A nanobody against an ASCH domain-containing protein from Methanococcoides sp.

The nanobody covered a surface of this ASCH domain-containing protein made of helical segments and their flanking loops, where prolines and methionines lay among serines and charged side chains. All structures and effects on binding described here were computed, and none has been tested experimentally.

Target sequence: MRLLKVNQPWASMIAHGDKEIEVRSRNTNIREKIAIYATKTPPSSKDMEYVRNFFERDLQKKVPDYLMNLPTGRILATATLRKSVPFTPKMWKEERLWHMAPEVFFEEGHTFGWYLEDVVKLDSPRVCNLKKGTVVWDRTELQL

Starting nanobody: EVQLVESGGGLVQAGGSLRLSCVASGIIGSLKFAAWYRQPPGNERDWVATIVGDFIFNADSVKGRFTVSRDNAKNTLYLQMNSLEPEDTATYYCWDEERKIWGQGTLVTVSS

Structure prediction before any mutation:
């Protein structure tokens, strides 16, 4: 199964269904069930502050409890990658509730939405040690 | 000059507790963006927990056992460690994310 590397908190937000569109700088032709891997990169304080404000200020909701304890270096979920589309400024604004990404992630002509469906969160995150230097994609033989 | 000084490390039996302190000196304002990391012997430095304003988030591996707190009046970050396991043996470091500085570390050894 292909494995998509995603930094926290975005990996957990996908696994819990709050984020449905992953934001990338490139198009992909991959259309299949994939594993969502939370990288070993510590969550950025700026990203966590942004996400807190998105829930509290923009959505007027309590920050979800799962954001208080973030797995790293683990597979969190499986999802189906359905499409990849280039974002226009209009689409970026209109899809905000689904990509949940900060404005700094957007660059017209260089930003793509990877649409994820059929997300199945694992009962327990699975440890997966990946080679250093792999960038976006990897593979796993784990039975998920 | 900004400095972070960790203290409170030591030898403890499994199931025991320790409280680590990280005192910041020479900073302007408060220690708003701070974290705890640990480096097990012979291993890379691992993220433990972060505090951003009033928002605290942890690595899943320490969920329910470690508690981060801050005293802004003393410019001090705390790590309360409970139910310690031998796998928690490491040098613990304080990190100021805004200023990009590390403390010197404090050694925690958990015996079985």
């Amino acid at each position: 199964m292909r494995l998509l590397k995603v930094n926290q908190p975005w990996a957990s937000m996908i696994a819990h269904g709050d984020k449905e569109i992953e934001v990338r700088s490139r198009n992909t032709n991959i259309r299949e069930k994939i594993a969502i891997y939370a990288t070993k990169t510590p969550p950025s304080s700026k990203d966590m502050e942004y996400v807190r404000n998105f829930f509290e200020r923009d959505l007027q909701k309590k920050v979800p409890d799962y954001l208080m304890n973030l797995p790293t270096g683990r597979i969190l979920a499986t999802a189906t990658l359905r499409k990849s589309v280039p974002f226009t400024p209009k689409m970026w604004k209109e899809e905000r509730l689904w990509h949940m990404a900060p404005e700094v992630f957007f660059e017209e002509g260089h930003t793509f939405g990877w649409y994820l469906e059929d997300v199945v969160k694992l009962d327990s995150p699975r440890v997966c040690n990946l080679k250093k230097g792999t960038v976006v994609w990897d593979r796993t033989e784990l039975q998920l | 000059e900004v400095q972070l000084v960790e203290s409170g490390g030591g030898l403890v039996q499994a199931g025991g507790s320790l409280r680590l302190s990280c005192v910041a000196s020479g900073i302007i304002g408060s220690l708003k963006f701070a974290a705890w990391y640990r480096q097990p012997p012979g291993n890379e430095r691992d993220w433990v927990a972060t505090i951003v304003g009033d928002f605290i988030f942890n690595a899943d591996s320490v969920k329910g056992r470690f508690t981060v707190s801050r005293d802004n009046a003393k410019n001090t970050l705390y790590l309360q460690m409970n139910s310690l396991e031998p796998e928690d043996t490491a040098t613990y470091y304080c990190w100021d994310e805004e200023r990009k500085i590390w403390g010197q570390g404090t050694l925690v050894t958990v015996s079985s």

Numbering is sequential along each chain rather than by an antibody scheme. In the starting model, CDR2 lay against the target's Ser45–Arg52 helix and Met68–Leu70 stretch, framework Tyr37 and Trp47 rested on target Pro42, and CDR3 reached target Ser45. Each candidate was made from, and compared with, the parent sequence, meaning the best design up to that point.

1. Under Asn58→Tyr in CDR2, predicted binding was far worse. Asn58 had formed main-chain hydrogen bonds with target Met68 and Leu70, and the candidate could not be placed reliably on the target. Tyrosine has the same backbone groups, so its bulk may have hindered the close approach those bonds need.

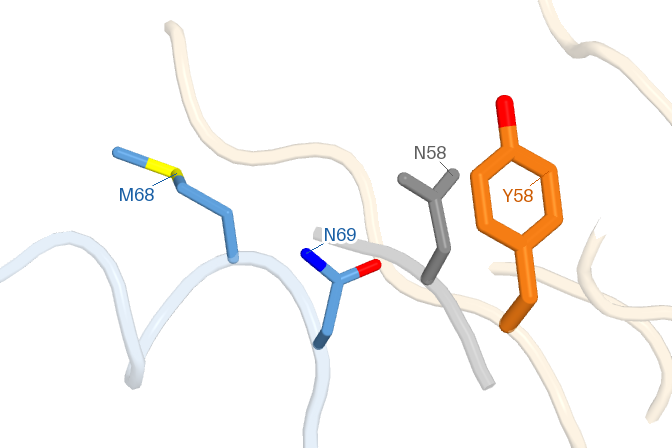
Asn58→Tyr beside target Met68 and Asn69, with the old side chain gray, the new one orange and target residues blue. These views use one predicted model apiece and draw its polar contacts as dashes; only those that persist from model to model count as bonds in the text.

2. For Phe55→Tyr, also in CDR2, the predicted verdict was a greatly impaired binder. The phenyl ring had lain against target Met48, Arg52 and Met68, and no convincing complex emerged with tyrosine. A hydroxyl can be costly among methionines, though the contacts did not establish that as the cause.

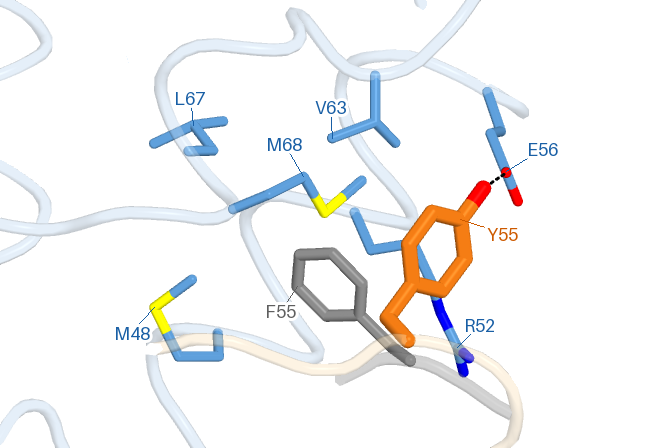
Phe55→Tyr among target Met48, Arg52, Glu56, Val63, Leu67 and Met68.

3. With Lys32→Tyr in CDR1, predicted affinity decreased sharply. Lys32 had made no consistent contact with the target, and the candidate's binding mode was uncertain, leaving the loss unexplained.

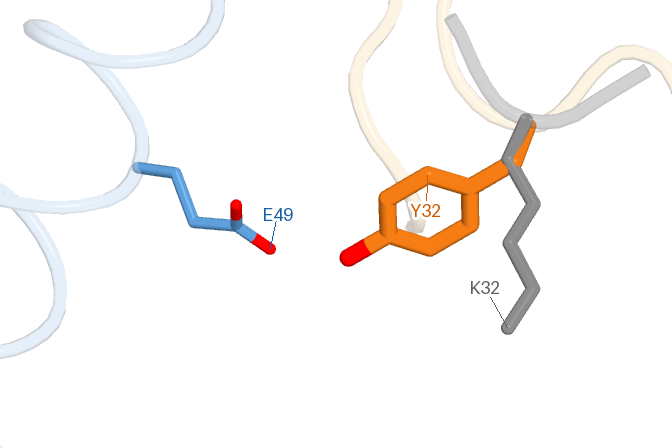
Lys32→Tyr near target Glu49, with the candidate superimposed on the parent's pose.

4. Owing to Ile56→Leu in CDR2, the modelled complex weakened. Ile56 had only grazed target Met68, and the leucine candidate found no dependable orientation. So marginal a contact offered little explanation, and the starting design remained the parent sequence.

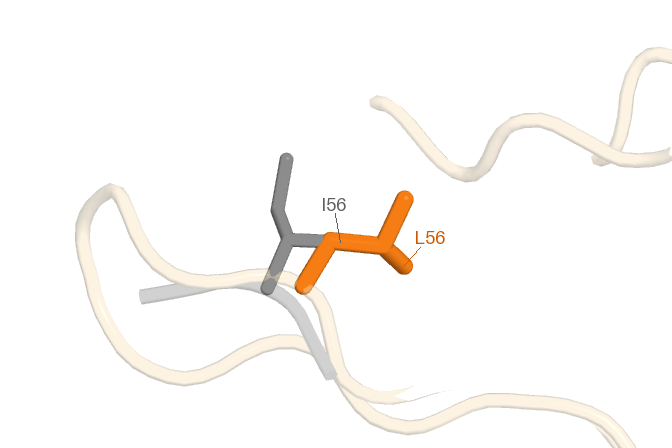
Ile56→Leu, with no target residue close enough to be drawn.

5. Under Val52→Ala/Ile56→Leu/Phe57→Val, all in CDR2, predicted binding was better. Ala52 kept valine's contact with target Ser45 but gave up Glu49, while Leu56 still just brushed Met68. Phe57 had touched target Pro43, Met48 and Met68, whereas Val57 met Met48 and Leu70. The binder's Phe33 and Thr50 now reached Ser45, and its Trp47 reached Thr72. Smaller side chains may have let the surfaces settle closer, though no single replacement could be credited. All three were carried forward.

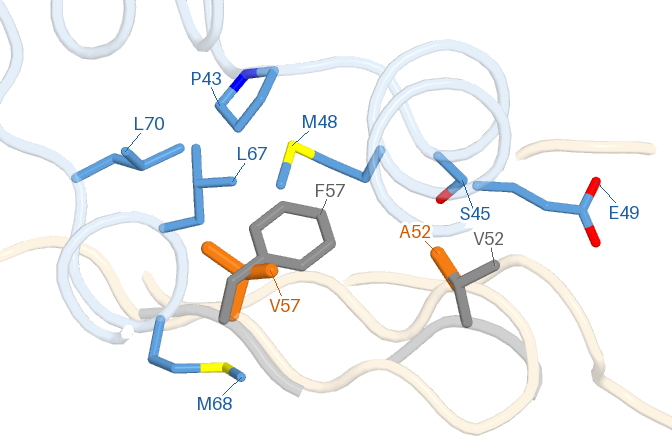
Val52→Ala and Phe57→Val facing target Pro43, Ser45, Met48, Glu49, Met68 and Leu70.

6. The CDR2 pair Asp54→Leu/Asn58→Ser was predicted to give a much poorer binder. Asp54 had been at the fringe of target Arg52, and Asn58 had paired its backbone with target Met68 and Leu70. No trustworthy complex was obtained. Removing an acid near the arginine or unsettling the backbone pairing could each have been responsible.

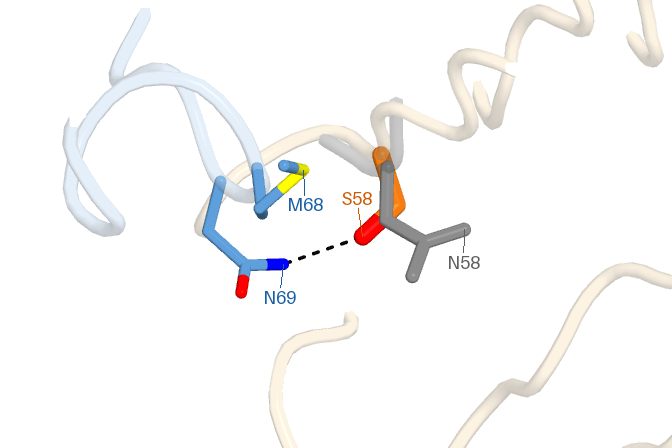
Asn58→Ser next to target Met68 and Asn69.

7. The Thr50→Trp candidate's predicted affinity fell steeply. This CDR2 threonine had sat against target Ser45, and with tryptophan the binder had no well-defined placement. An indole was probably too large for the space.

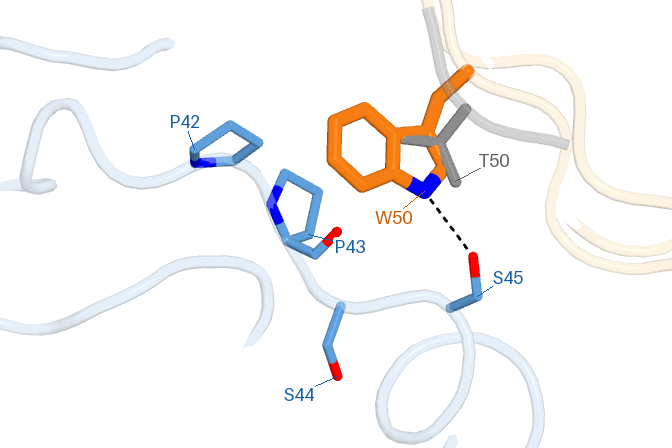
Thr50→Trp beside target Pro42, Pro43, Ser44 and Ser45.

8. Owing to Thr50→Val, the modelled complex strengthened. Valine kept the contact with target Ser45, while the binder's Trp47 gained a hydrogen bond to target Thr72 and its Val57 reached Met68. Exchanging hydroxyl for methyl preserves the branched shape, and presumably avoided burying a polar group. Val50 entered the parent sequence.

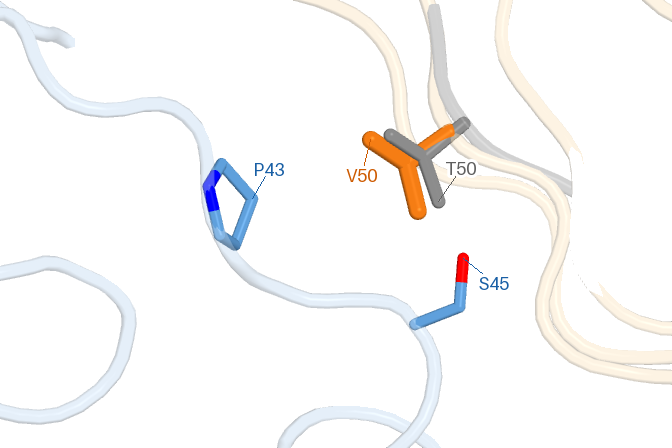
Thr50→Val beside target Pro43 and Ser45.

9. Under Phe55→Tyr, now on this parent, predicted binding was worse. Phe55 had been surrounded by target Met48, Arg52, Val63, Leu67 and Met68. Tyrosine hydrogen-bonded to target Glu56 but lost Met48 and Leu67, and the binder's Lys32 lost a salt bridge it had acquired with target Glu49. The new bond apparently did not repay these losses.

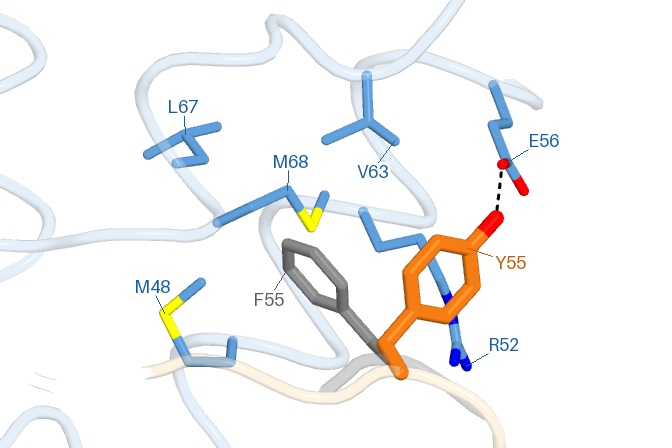
Phe55→Tyr with target Met48, Arg52, Glu56, Val63, Leu67 and Met68.

10. For Lys32→Tyr on the same parent, the predicted verdict was an improved binder. The salt bridge to target Glu49 gave way to a hydrogen bond and ring packing against that glutamate. The binder's Asp54 gained a salt bridge with target Arg52, although Val50 lost its hold on Ser45 and Phe55 on Leu67. Given candidate 3, tyrosine seemed useful only once the CDR2 changes had brought this position within steady reach of Glu49. Tyr32 was kept.

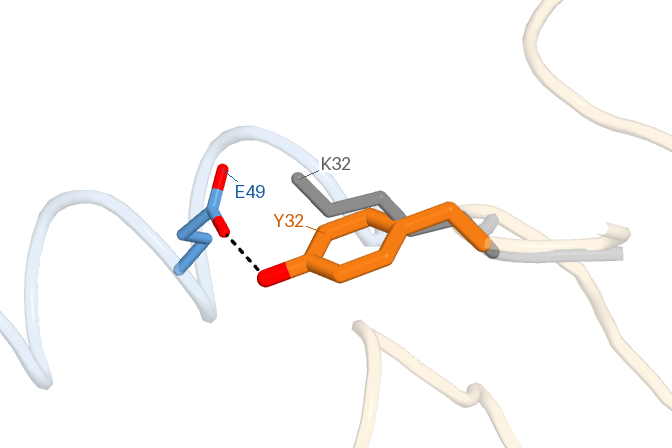
Lys32→Tyr beside target Glu49.

11. With Asn58→Gly/Ala59→Phe in CDR2, predicted affinity dropped greatly. Gly58 retained the main-chain bonds to target Met68 and Leu70, and Phe59 leaned on Thr72, where alanine had skimmed Asn69 and Leu70. The binder's Val50 regained Ser45, but its Tyr37, Trp47 and Val57 lost target Pro42, Leu70 and Met68, respectively. The added ring may have shifted the binder, or glycine loosened the segment; the two were not separated.

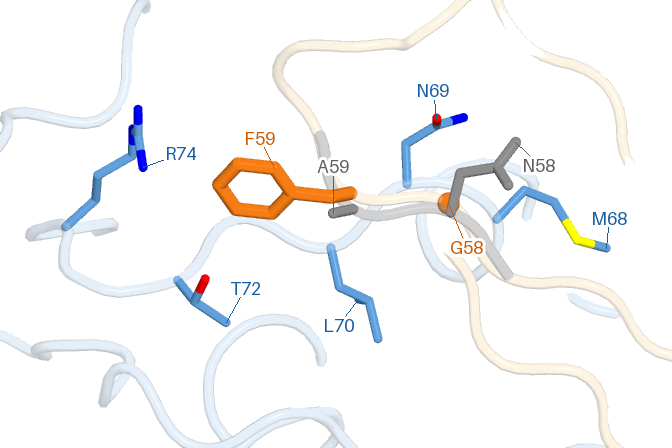
Asn58→Gly/Ala59→Phe near target Met68, Asn69, Leu70, Thr72 and Arg74.

12. Owing to Val50→Ser, the modelled complex weakened greatly. Valine had lightly touched target Pro43, Ser45 and Met48, whereas serine made no lasting contact. The binder's Phe55 regained Leu67, but its Ala34 lost a backbone hydrogen bond to Ser45, and Trp47 lost both its Leu70 contact and its bond to Thr72. Valine had probably filled a space that supported these neighbours.

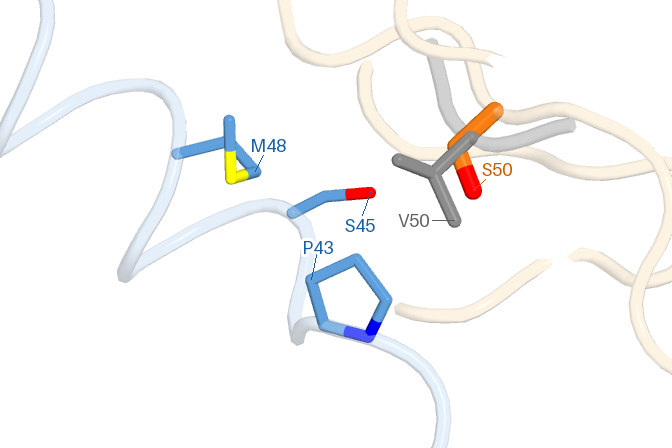
Val50→Ser facing target Pro43, Ser45 and Met48.

13. Under Glu97→Ile in CDR3, predicted binding was far worse. Glutamate had lain against target Ser44 and Ser45, hydrogen-bonding to Ser45 itself and to the backbone of Ser45 and Lys46. The candidate yielded no credible complex. A carboxylate suits the exposed amides at the start of a helix, and isoleucine presumably left them without a partner.

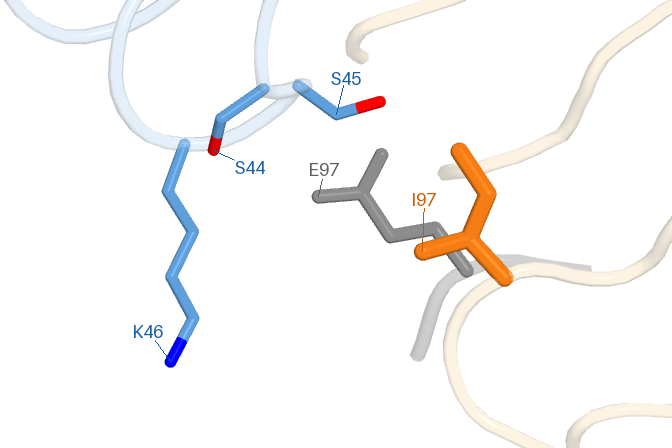
Glu97→Ile beside target Ser44, Ser45 and Lys46.

14. Leu56→Phe/Glu97→Asp, in CDR2 and CDR3, gave what was predicted to be a better binder. Phe56, like leucine, only brushed target Met68. Asp97 kept a hydrogen bond to target Ser45 but gave up glutamate's packing and backbone bonds. The binder's Val50 regained Ser45, while its Ala34 and Ile51 lost their backbone bonds to that serine. These contacts did not account for the gain, which could have come from either replacement. Both joined the parent sequence.

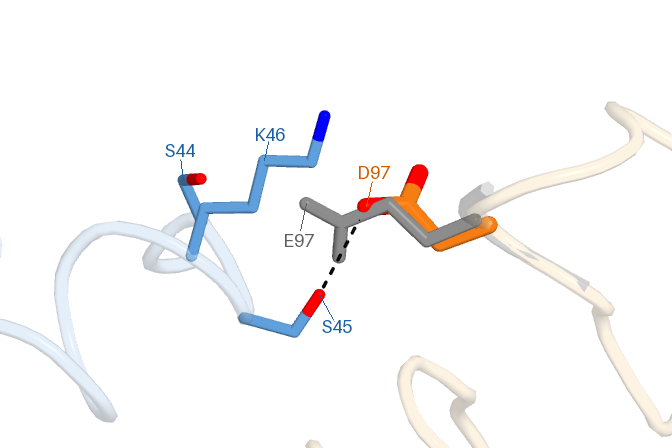
Glu97→Asp beside target Ser44, Ser45 and Lys46.

15. With Phe55→Tyr on the new parent, predicted affinity was roughly maintained. Tyrosine preserved the ring's contacts with target Met48, Arg52, Val63 and Met68 and hydrogen-bonded to the backbone of Leu67, while the binder's framework Glu44 lost a salt bridge to target Lys132. The hydroxyl seemed tolerable when it found a partner without displacing the ring, but Phe55 stayed.

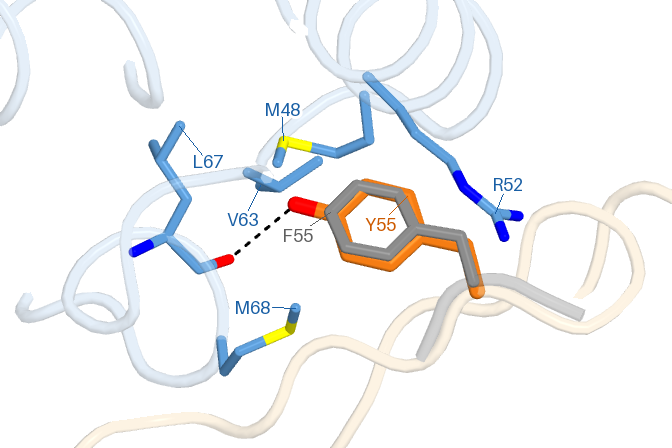
Phe55→Tyr among target Met48, Arg52, Val63, Leu67 and Met68.

16. Owing to Val50→Lys, the modelled complex became much weaker. Valine had nestled against target Pro43 and Ser45, and the lysine candidate could not be positioned with any certainty. A long, charged side chain probably had neither room nor an acidic partner there.

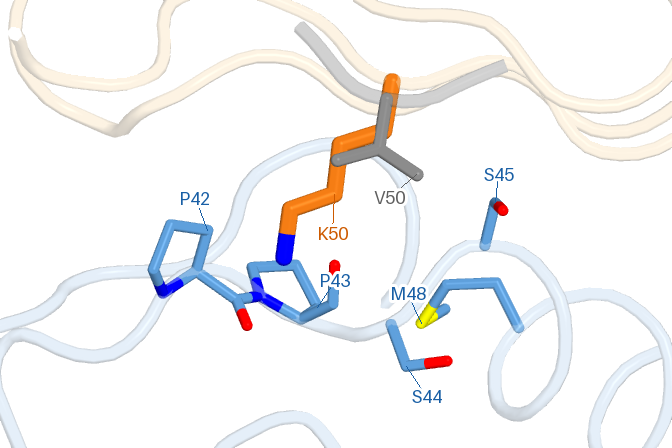
Val50→Lys near target Pro42, Pro43, Ser44, Ser45 and Met48, with the candidate superimposed on the parent's pose.

17. Under Phe56→Leu/Ala59→Tyr/Asp97→Leu, spanning CDR2 and CDR3, predicted binding was far worse. Phe56 had grazed target Met68, Ala59 had skimmed Asn69 and Leu70, and Asp97 had hydrogen-bonded to Ser45. No reliable binding mode remained. The ring at 59 echoed candidate 11 and the lost acid echoed candidate 13, but the blame could not be apportioned.

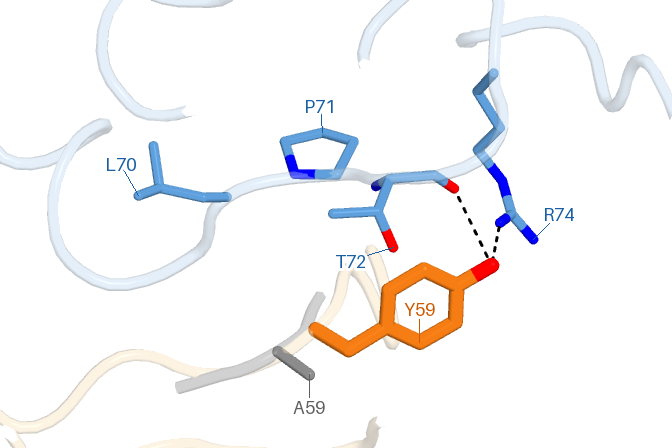
Ala59→Tyr near target Leu70, Pro71, Thr72 and Arg74.

18. For Phe33→Tyr in CDR1, the predicted verdict was an essentially equivalent binder. Either ring lay across target Ser45, Lys46 and Glu49, and tyrosine added a hydrogen bond to Glu49. The binder's Ile51 recovered its backbone bond to Ser45, but its Asp97 lost the bond to that serine and its Glu44 the bridge to target Lys132. Gains and losses apparently cancelled, and Phe33 was retained.

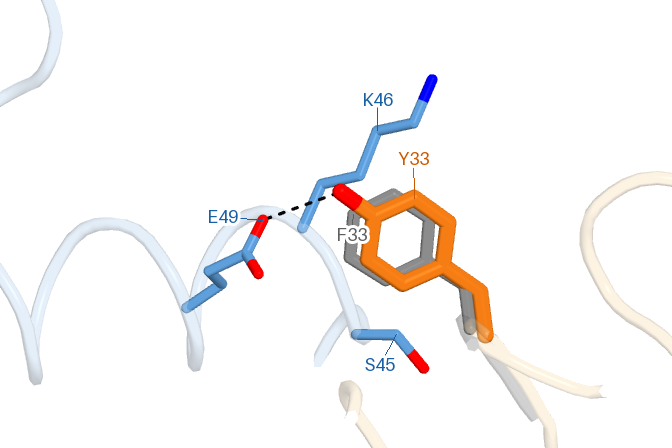
Phe33→Tyr against target Ser45, Lys46 and Glu49.

The best design was candidate 14, which differed from the start by Lys32→Tyr/Thr50→Val/Val52→Ala/Ile56→Phe/Phe57→Val/Glu97→Asp. It was predicted to bind far better than the starting nanobody, through a confidently modelled interface.

Final nanobody: EVQLVESGGGLVQAGGSLRLSCVASGIIGSLYFAAWYRQPPGNERDWVAVIAGDFFVNADSVKGRFTVSRDNAKNTLYLQMNSLEPEDTATYYCWDDERKIWGQGTLVTVSS

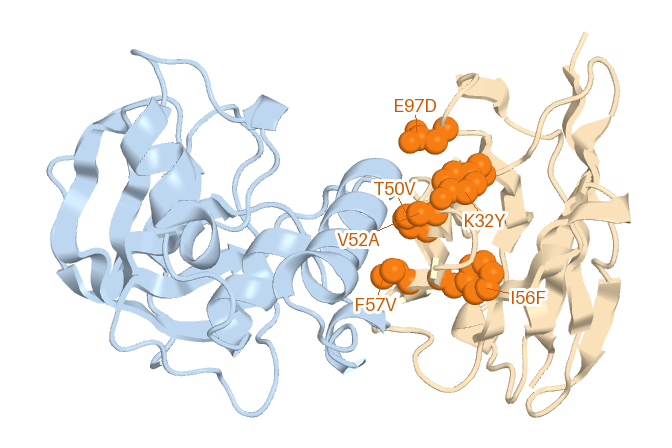
The whole final complex, with the target pale blue, the binder pale orange and side chains that differ from the start as orange spheres.

Overall, the predictions favored a close fit around target Ser45, with a compact nonpolar valine at binder position 50 and an acid at 97. Small side chains at 52 and 57 were favored as part of a joint change, and in that setting aromatic rings at 32 and 33 suited the helix face around target Glu49. Phenylalanine at 55 covered target Met48, Arg52, Val63 and Met68, with the binder's Asp54 pairing with Arg52. The backbones of binder Asn58 and Asp60 held the target's Met68–Leu70 stretch, while framework Tyr37 and Trp47 covered Pro42 and Trp47 also bonded to Thr72.

The predictions argued against bulky, charged or very small polar residues at 50, and against aliphatic ones at 97. Every candidate that replaced Asn58 or put a ring at 59 fared much worse, though mostly alongside other replacements, and tyrosine at 55 was at best neutral. Since Lys32→Tyr gave opposite predicted results on different parents, these preferences are best applied with the surrounding sequence in mind.